Scientist: The target is OBP2 from Mythimna: MSDFTCIILCALVMSISRVDAGVPLGLGDINAILLDCANKNKVTNDQLRAVVKSQDTTNVNPCFFACLFKKSRFLNGKGDLDVNAGLAYVKQVMPNRPEIAMVENVVKKCESVKNVPVKDGAAGCERAALVVACLVEQKKTLKPK

The starting minibinder is: SEEEEEVRERQRRLMERLLRAIDRRVDAAEANAEDGELAALAQRRASLQFLLFFIPPESFSVEELEAMIRAFEQ

The two are predicted to dock like this:
Amino acid sequence: MSDFTCIILCALVMSISRVDAGVPLGLGDINAILLDCANKNKVTNDQLRAVVKSQDTTNVNPCFFACLFKKSRFLNGKGDLDVNAGLAYVKQVMPNRPEIAMVENVVKKCESVKNVPVKDGAAGCERAALVVACLVEQKKTLKPK
Amino acid sequence: SEEEEEVRERQRRLMERLLRAIDRRVDAAEANAEDGELAALAQRRASLQFLLFFIPPESFSVEELEAMIRAFEQ
Repeated sequence: MSDFTCIILCALVMSISRVDAGVPLGLGDINAILLDCANKNKVTNDQLRAVVKSQDTTNVNPCFFACLFKKSRFLNGKGDLDVNAGLAYVKQVMPNRPEIAMVENVVKKCESVKNVPVKDGAAGCERAALVVACLVEQKKTLKPK
Repeated sequence: SEEEEEVRERQRRLMERLLRAIDRRVDAAEANAEDGELAALAQRRASLQFLLFFIPPESFSVEELEAMIRAFEQ
């Protein structure tokens, strides 16, 4: 059974069974997704720590970010940015989190990345790099000093 | 409100405690030359710190943060 099919079935089951209970993806679940994408794309711990220290994502394999965005529905199977699909997924699996309004604002400011030409098609790694660069820039302008 | 700010401050403190609990486990694994456990702990620490670059600790409930801390403190 493919990972794509399993993810869709899990999301549907979570929507039906969790709507009344309000049980979202936990910190551990999100961390497991990060680790899976890091392992698949050979991102090292030092590279993850370097992003935090430098606030610069350009030294990390952009396919790592493509993996994350595909799992969160912000990139589709064609490698296209779909902000509305991603926001719908995040609201479904992370309901009742007050920061979602800020996430929505930041992601919509970066939606224009969908119009920037890229060359790697369905892989989506180039698109993902552009999205992440935009998100980091928005985070810097929203972070209080 | 004061109550909401108190909860947010507690969430920040609990996240700091979580990171320190993981760091203590890393130090113990290094001291015991447990390379397999060290690699797994280092990986979880790096990915959690990376996650916090995008998602602030206030996004996770006090109960969720406390449960994570217990998992690392045994």

Colleague: The structures are computed, so every effect on binding is a prediction rather than a measurement.

Scientist: What happens with glutamate in place of the binder's Gln43 and leucine in place of Phe53?

Colleague: Gln43 touches the target's Leu35 and Asn45 and hydrogen-bonds to Asn39, while Phe53 lies against target Val51, Val52, Gln55, Val136 and Lys139. The predicted effect is negative. No reliable binding arrangement emerges, and either replacement could be responsible.

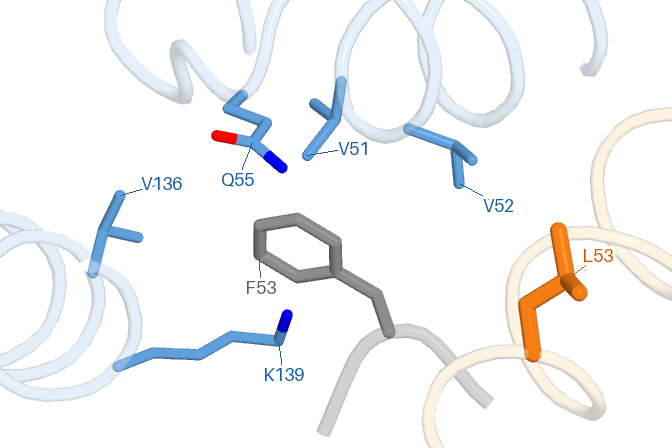
Leucine (orange) in place of Phe53 (gray), overlaid on the earlier pose, with target Val51, Val52, Gln55, Val136 and Lys139 in blue. Only one of the repeated predictions is pictured each time, with dashes for its possible hydrogen bonds; the text goes by what most predictions agree on, which may be fewer bonds.

Scientist: And aspartate in place of Arg44, with tryptophan in place of Phe53?

Colleague: Arg44 only grazes target Asn31 and Leu35, and Phe53 covers the patch around target Val52. The pair is predicted to be tolerated, leaving the running best unchanged. The binder shifts, aspartate meets target Phe4, and tryptophan hydrogen-bonds to target Gln55. A larger ring apparently fits, without evident benefit.

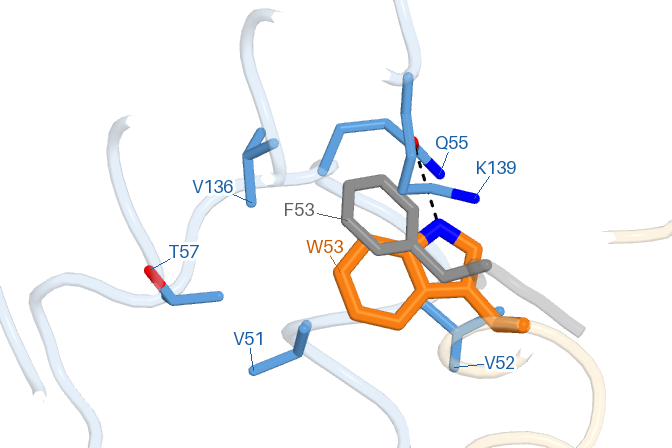
Tryptophan in place of Phe53, with target Val51, Val52, Gln55 and Lys139.

Scientist: What about tyrosine in place of Ser47 and leucine in place of Phe60?

Colleague: Ser47, in helix 2, hydrogen-bonds to target Asn31 and touches Leu35. Phe60, in the following loop, rests on target Leu27 and Ile30. This variant is predicted to be damaging, and its placement is uncertain. Tyrosine may crowd a site suited to a small side chain, though its effect isn't isolated.

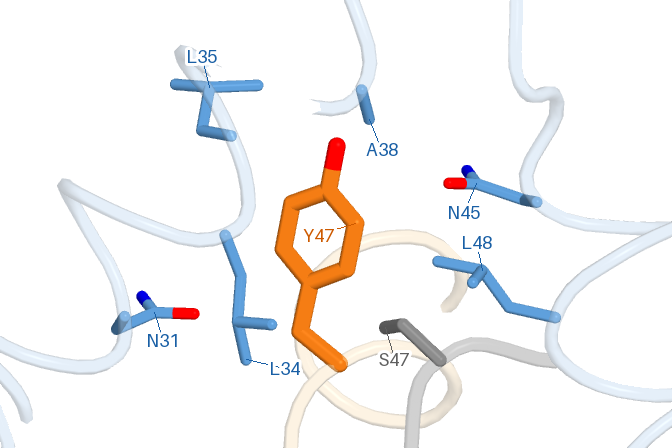
Tyrosine in place of Ser47, with target Asn31, Leu34 and Leu35.

Scientist: Suppose we have leucine in place of Gln43 and glutamate in place of Phe60.

Colleague: Gln43 supplies the hydrogen bond to target Asn39, and Phe60 covers nonpolar target Leu27 and Ile30. The predicted effect is negative, with no dependable pose. Leucine's side chain cannot hydrogen-bond, and a charge suits a greasy patch poorly, so both may contribute.

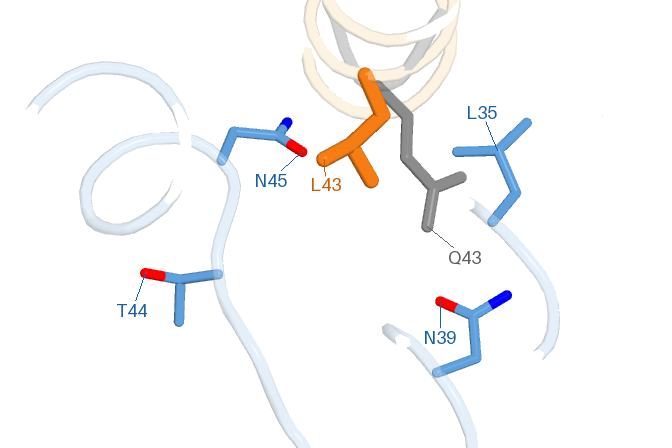
Leucine in place of Gln43, overlaid on the earlier pose, with target Leu35, Asn39 and Asn45.

Scientist: How about methionine in place of Ala46 and glycine in place of Glu64?

Colleague: Ala46 sits against target Asn45 and Leu48. Glu64, in helix 3, touches target Gly26, hydrogen-bonds to Leu27's backbone and forms a salt bridge with Arg97. The replacements are predicted to be damaging, and the binder cannot be placed reliably. Methionine may be too bulky, while glycine removes a charge and could loosen the helix.

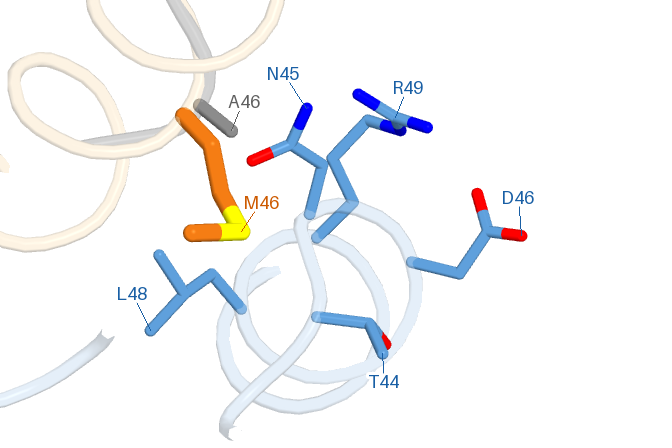
Methionine in place of Ala46, overlaid on the earlier pose, with target Asn45, Leu48 and Arg49.

Scientist: And isoleucine in place of Gln43, with leucine in place of Phe60?

Colleague: Gln43 again starts out bonded to target Asn39, and Phe60 against target Leu27 and Ile30. The predicted effect is negative. There is no trustworthy pose to explain it, but nonpolar side chains at both sites seem insufficient.

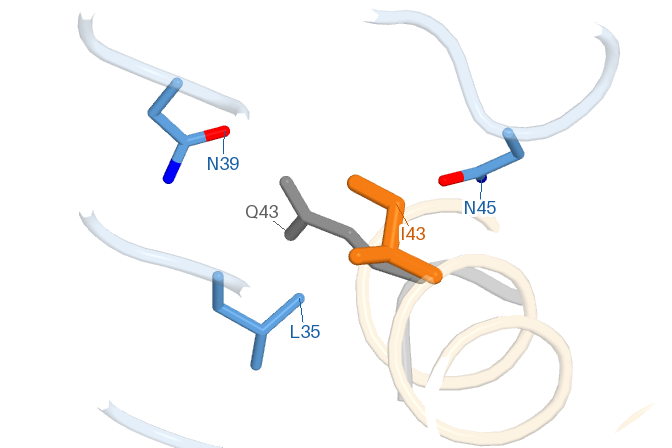
Isoleucine in place of Gln43, overlaid on the earlier pose, with target Leu35, Asn39 and Asn45.

Scientist: What does serine in place of Phe53 do alone?

Colleague: The ring touches target Val51, Val52, Gln55, Val136 and Lys139. Replacing it is predicted to be advantageous, and this becomes the running best. Serine keeps only the Val52 contact, but the binder shifts, and Asp23 and Asp27 in its helix 1 form salt bridges with target Arg49. The gain may come from that repositioning.

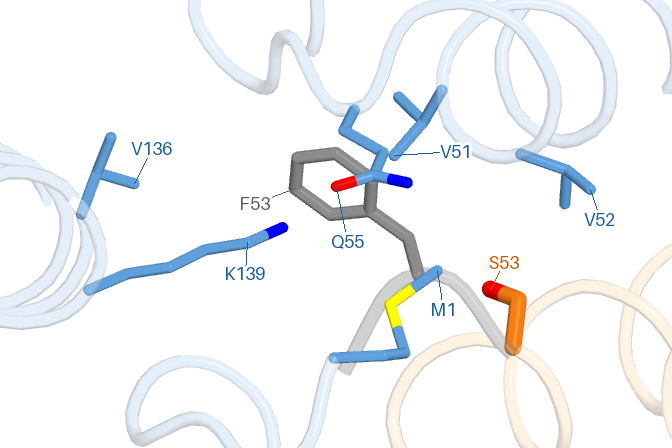
Serine in place of Phe53, with target Val51, Val52, Gln55 and Lys139.

Scientist: What about tryptophan in place of Arg12 and serine in place of Asp27?

Colleague: Both are in helix 1, where Arg12 has no lasting target contact and Asp27 pairs with target Arg49. The predicted effect is strongly positive, and both replacements carry forward. The pose shifts, tryptophan lies against target Leu142, Lys143 and Pro144, and the binder's Arg8 and Glu9 also reach that tail. Serine hydrogen-bonds to target Arg49. The broad ring plausibly anchors helix 1 on the tail's nonpolar surfaces.

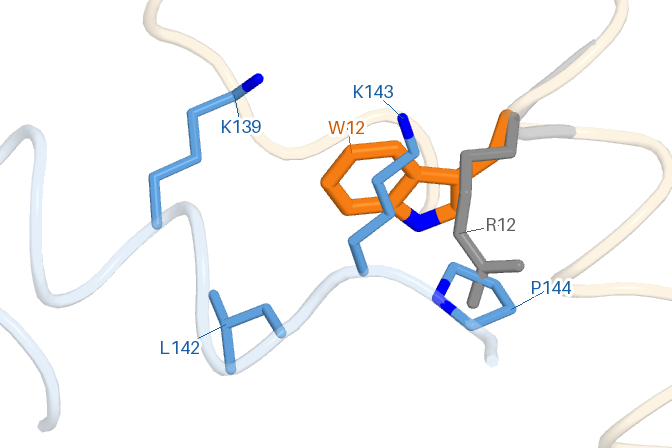
Tryptophan in place of Arg12, with the old binder overlaid on the new pose beside target Lys139, Leu142, Lys143 and Pro144.

Scientist: And alanine in place of Gln49, with leucine in place of Ser59?

Colleague: Gln49 touches target Val52, and Ser59, in the loop, touches target Glu99. This variant is predicted to be advantageous and becomes the running best. Alanine scarcely reaches Val52, while leucine nestles among target Met94, Arg97, Ile100 and Val103. Covering that largely hydrophobic patch probably helps, and binder Glu64 also forms a salt bridge with Arg97.

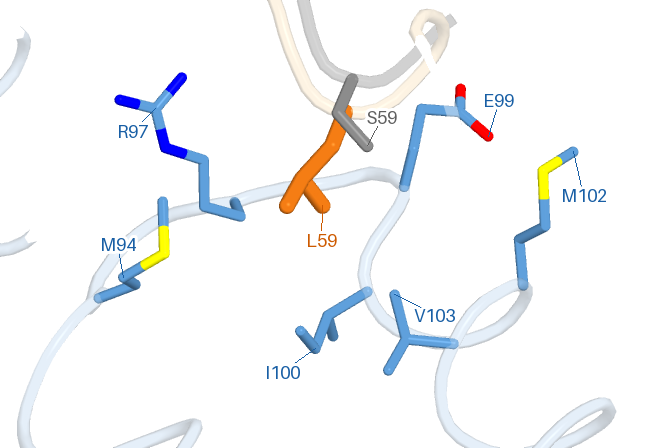
Leucine in place of Ser59, with target Met94, Arg97, Ile100 and Val103.

Scientist: How do valine in place of Ser53 and tyrosine in place of Phe60 fare?

Colleague: Ser53 touches target Val52, and its backbone hydrogen-bonds to Lys139. Phe60 now rests on target Pro24, Leu27 and Met94. The predicted effect is strongly negative. Valine preserves serine's contacts, but tyrosine leaves its patch and merely brushes target Glu99, suggesting that the added hydroxyl suits this nonpolar site poorly.

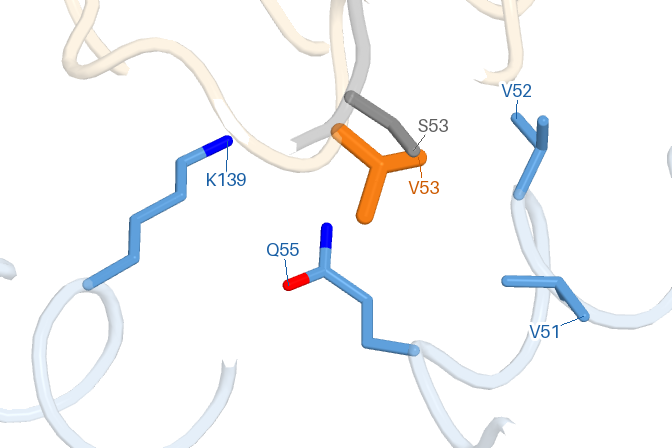
Valine in place of Ser53, with target Val51, Val52, Gln55 and Lys139.

Scientist: What about lysine in place of Gln43 and alanine in place of Phe50?

Colleague: Gln43 contacts target Leu35 and Asn39, while Phe50 reaches from helix 2 into target Leu34, Leu48, Val51, Phe64 and Phe65. Together they are predicted to be damaging replacements. Lysine finds a hydrogen bond to the backbone of target Val43, but alanine retains only target Leu48. Lost hydrophobic packing is the likelier cost.

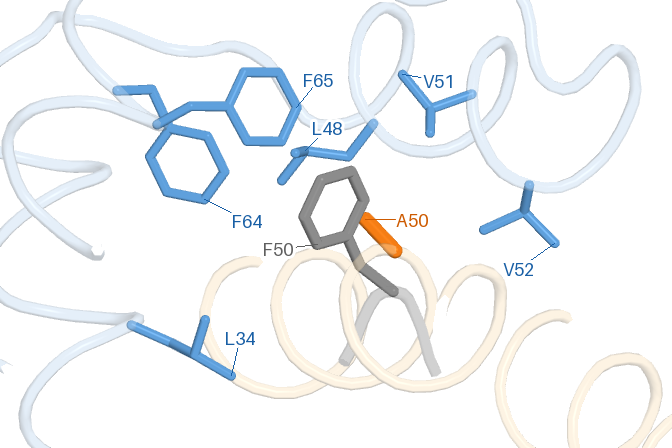
Alanine in place of Phe50, with target Leu34, Leu48, Val51, Phe64 and Phe65.

Scientist: And serine in place of Arg44, with asparagine in place of Arg45?

Colleague: Arg44 now touches target Val19 and Leu35, with a backbone hydrogen bond to Asn31. Arg45 has no consistent target partner. The predicted effect is neutral, so the running best stays. Serine keeps the backbone bond, and the long arginine side chains appear dispensable.

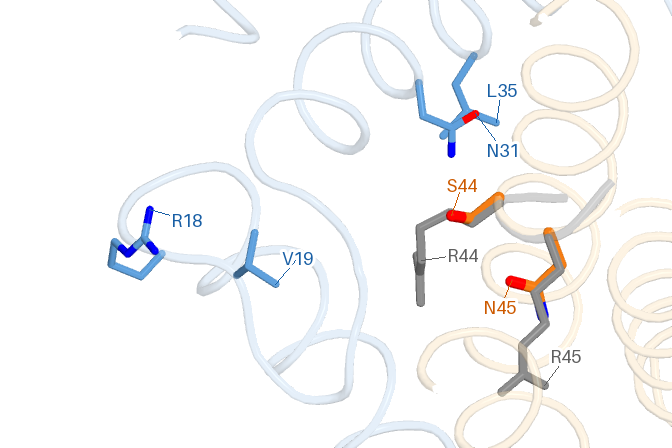
Serine in place of Arg44 and asparagine in place of Arg45, with target Val19, Asn31 and Leu35.

Scientist: Suppose we have phenylalanine in place of Ser53 and glutamine in place of Glu58.

Colleague: Ser53 contacts target Val52 and Lys139, and the loop's Glu58 touches target Met102. This is predicted to be tolerated, and isn't carried forward. Phenylalanine adds contact with target Gln55, while glutamine reaches target Glu99 and hydrogen-bonds to Leu142's backbone. Serine's earlier advantage may depend on context, or glutamine may offset its loss.

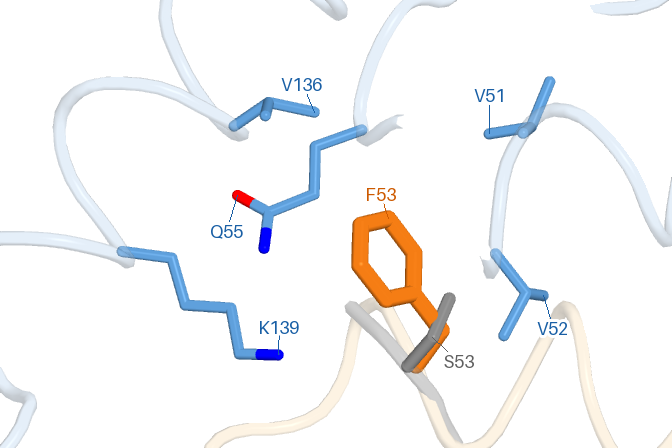
Phenylalanine in place of Ser53, with target Val52, Gln55 and Lys139.

Scientist: What does proline in place of Ala46 do?

Colleague: Ala46 touches target Asn45. The predicted effect is strongly negative, with no credible docking arrangement. Proline lacks the backbone hydrogen needed for helical bonding, so it probably distorts helix 2 in the middle of the interface.

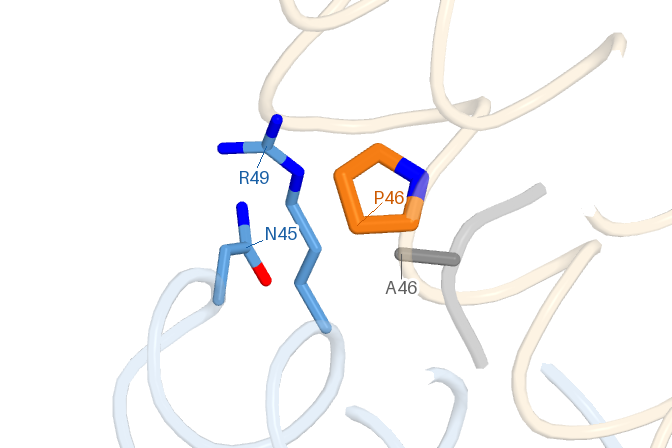
Proline in place of Ala46, with target Asn45 and Arg49.

Scientist: How about threonine in place of Asp23 and glutamate in place of the binder's Leu48?

Colleague: Asp23 forms a salt bridge with target Arg49. Binder Leu48 lies against target Leu27 and Asn31, its backbone bonding to the latter. The variant is predicted to be severely damaging. The pose shifts, threonine touches Arg49 without pairing charges, and glutamate hardly reaches Asn31. Losing the salt bridge and the nonpolar contact could both matter.

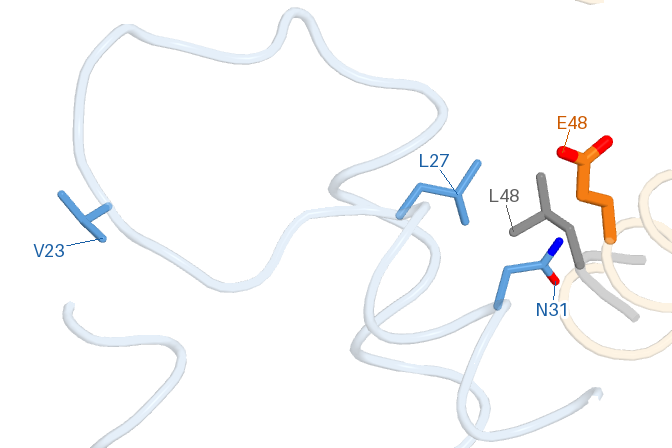
Glutamate in place of binder Leu48, with target Val23, Leu27 and Asn31.

Scientist: And arginine in place of Trp12, with phenylalanine in place of Ser53?

Colleague: Trp12 spans target Lys139, Leu142, Lys143 and Pro144, and Ser53 contacts target Val52 and Lys139. The predicted effect is strongly negative. Arginine keeps only Pro144, and binder Arg8 and Glu9 lose contacts with the tail. Since Phe53 is tolerated alongside Gln58, losing tryptophan is probably the main cause.

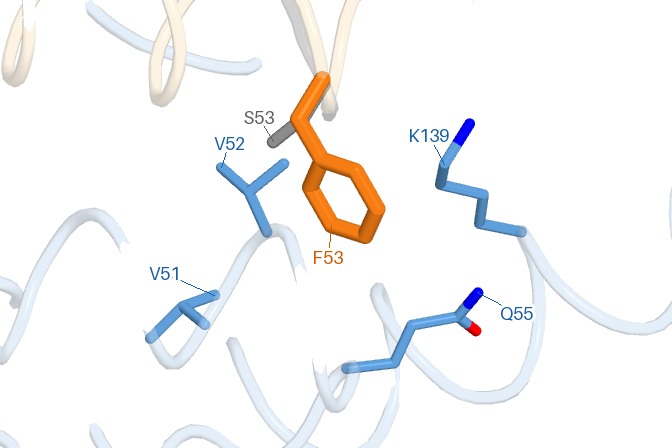
Phenylalanine in place of Ser53, with target Val51, Val52, Gln55 and Lys139.

Scientist: What about valine in place of Arg44 and glutamate in place of Phe72?

Colleague: Arg44 contacts target Val19, Asn31 and Leu35, whereas Phe72, in helix 3, makes no stable target contact. The pair is predicted to be severely damaging. Valine only skims Asn31, and binder Leu59 loses much of its packing. Valine's poor fit in helices or a disturbed binder core could be responsible, but the contacts don't settle it.

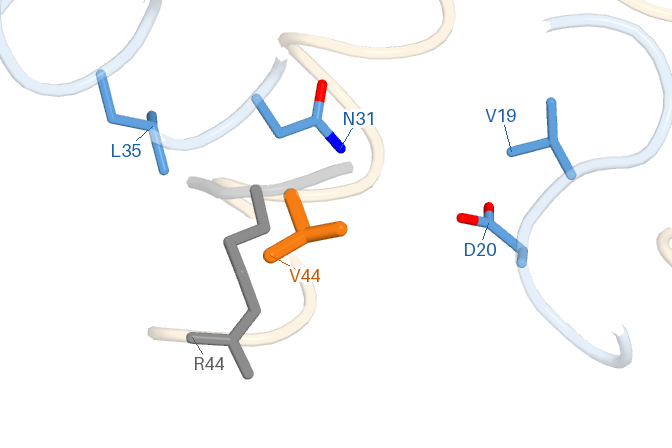
Valine in place of Arg44, with target Val19, Asn31 and Leu35.

Scientist: How do glutamine in place of Leu41 and valine in place of Ile69 fare?

Colleague: Leu41, in helix 2, touches target Val19, and Ile69, in helix 3, has no regular target partner. The predicted effect is neutral, and neither replacement is kept. Neither new residue holds a target contact, so the one with Val19 seems peripheral.

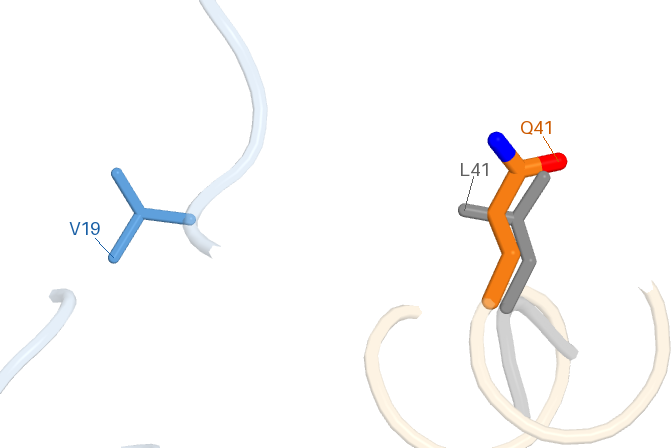
Glutamine in place of Leu41, with target Val19.

Scientist: And alanine in place of Phe50, with serine in place of Leu59?

Colleague: Phe50 occupies the cluster around target Phe64, and Leu59 the patch around target Ile100. The predicted effect is negative. Alanine touches only target Leu48, and serine only target Glu99. Binder Phe54 picks up target Phe65, apparently too little to replace the lost packing.

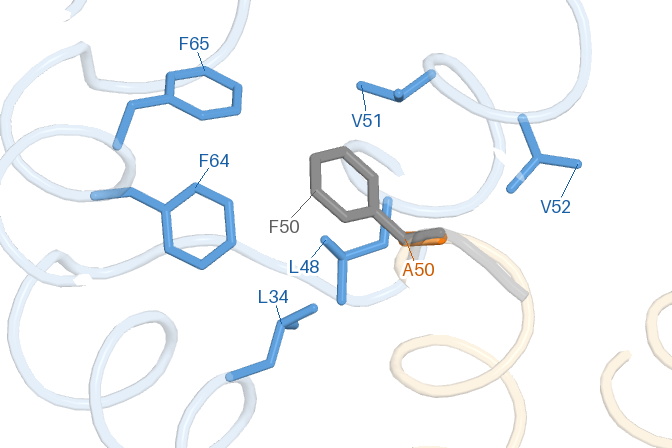
Alanine in place of Phe50, with target Leu34, Leu48, Val51, Phe64 and Phe65.

Scientist: Which design is best overall?

Colleague: It has tryptophan in place of Arg12, serine in place of both Asp27 and Phe53, alanine in place of Gln49 and leucine in place of Ser59. Against the start, the predicted effect is strongly positive, and the interface is modeled with confidence. Its sequence is: SEEEEEVRERQWRLMERLLRAIDRRVSAAEANAEDGELAALAQRRASLAFLLSFIPPELFSVEELEAMIRAFEQ

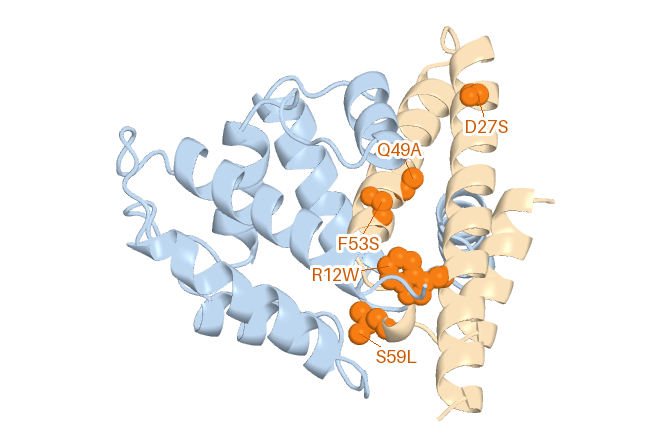
The whole final complex, with the target pale blue, the binder pale orange and side chains that differ from the start as orange spheres.

Scientist: What does this target want from a binder?

Colleague: The predictions favor well-spread hydrophobic anchors: tryptophan at binder position 12 against the target's tail, phenylalanine at 50 in the cluster around target Phe64, leucine at 59 by target Ile100, and Leu48 and Phe60 of the binder over target Leu27. Around these, they favor keeping polar partners, with binder Asp23, Gln43 and Ser47 meeting target Arg49, Asn39 and Asn31 respectively. Most of this is inferred from paired replacements. A small serine suffices at position 53, so more local contact isn't always an advantage.

They disfavor proline at 46 and, less certainly, shrinking Phe50, adding bulk at 47, or putting polar or charged groups at binder positions 48 and 60.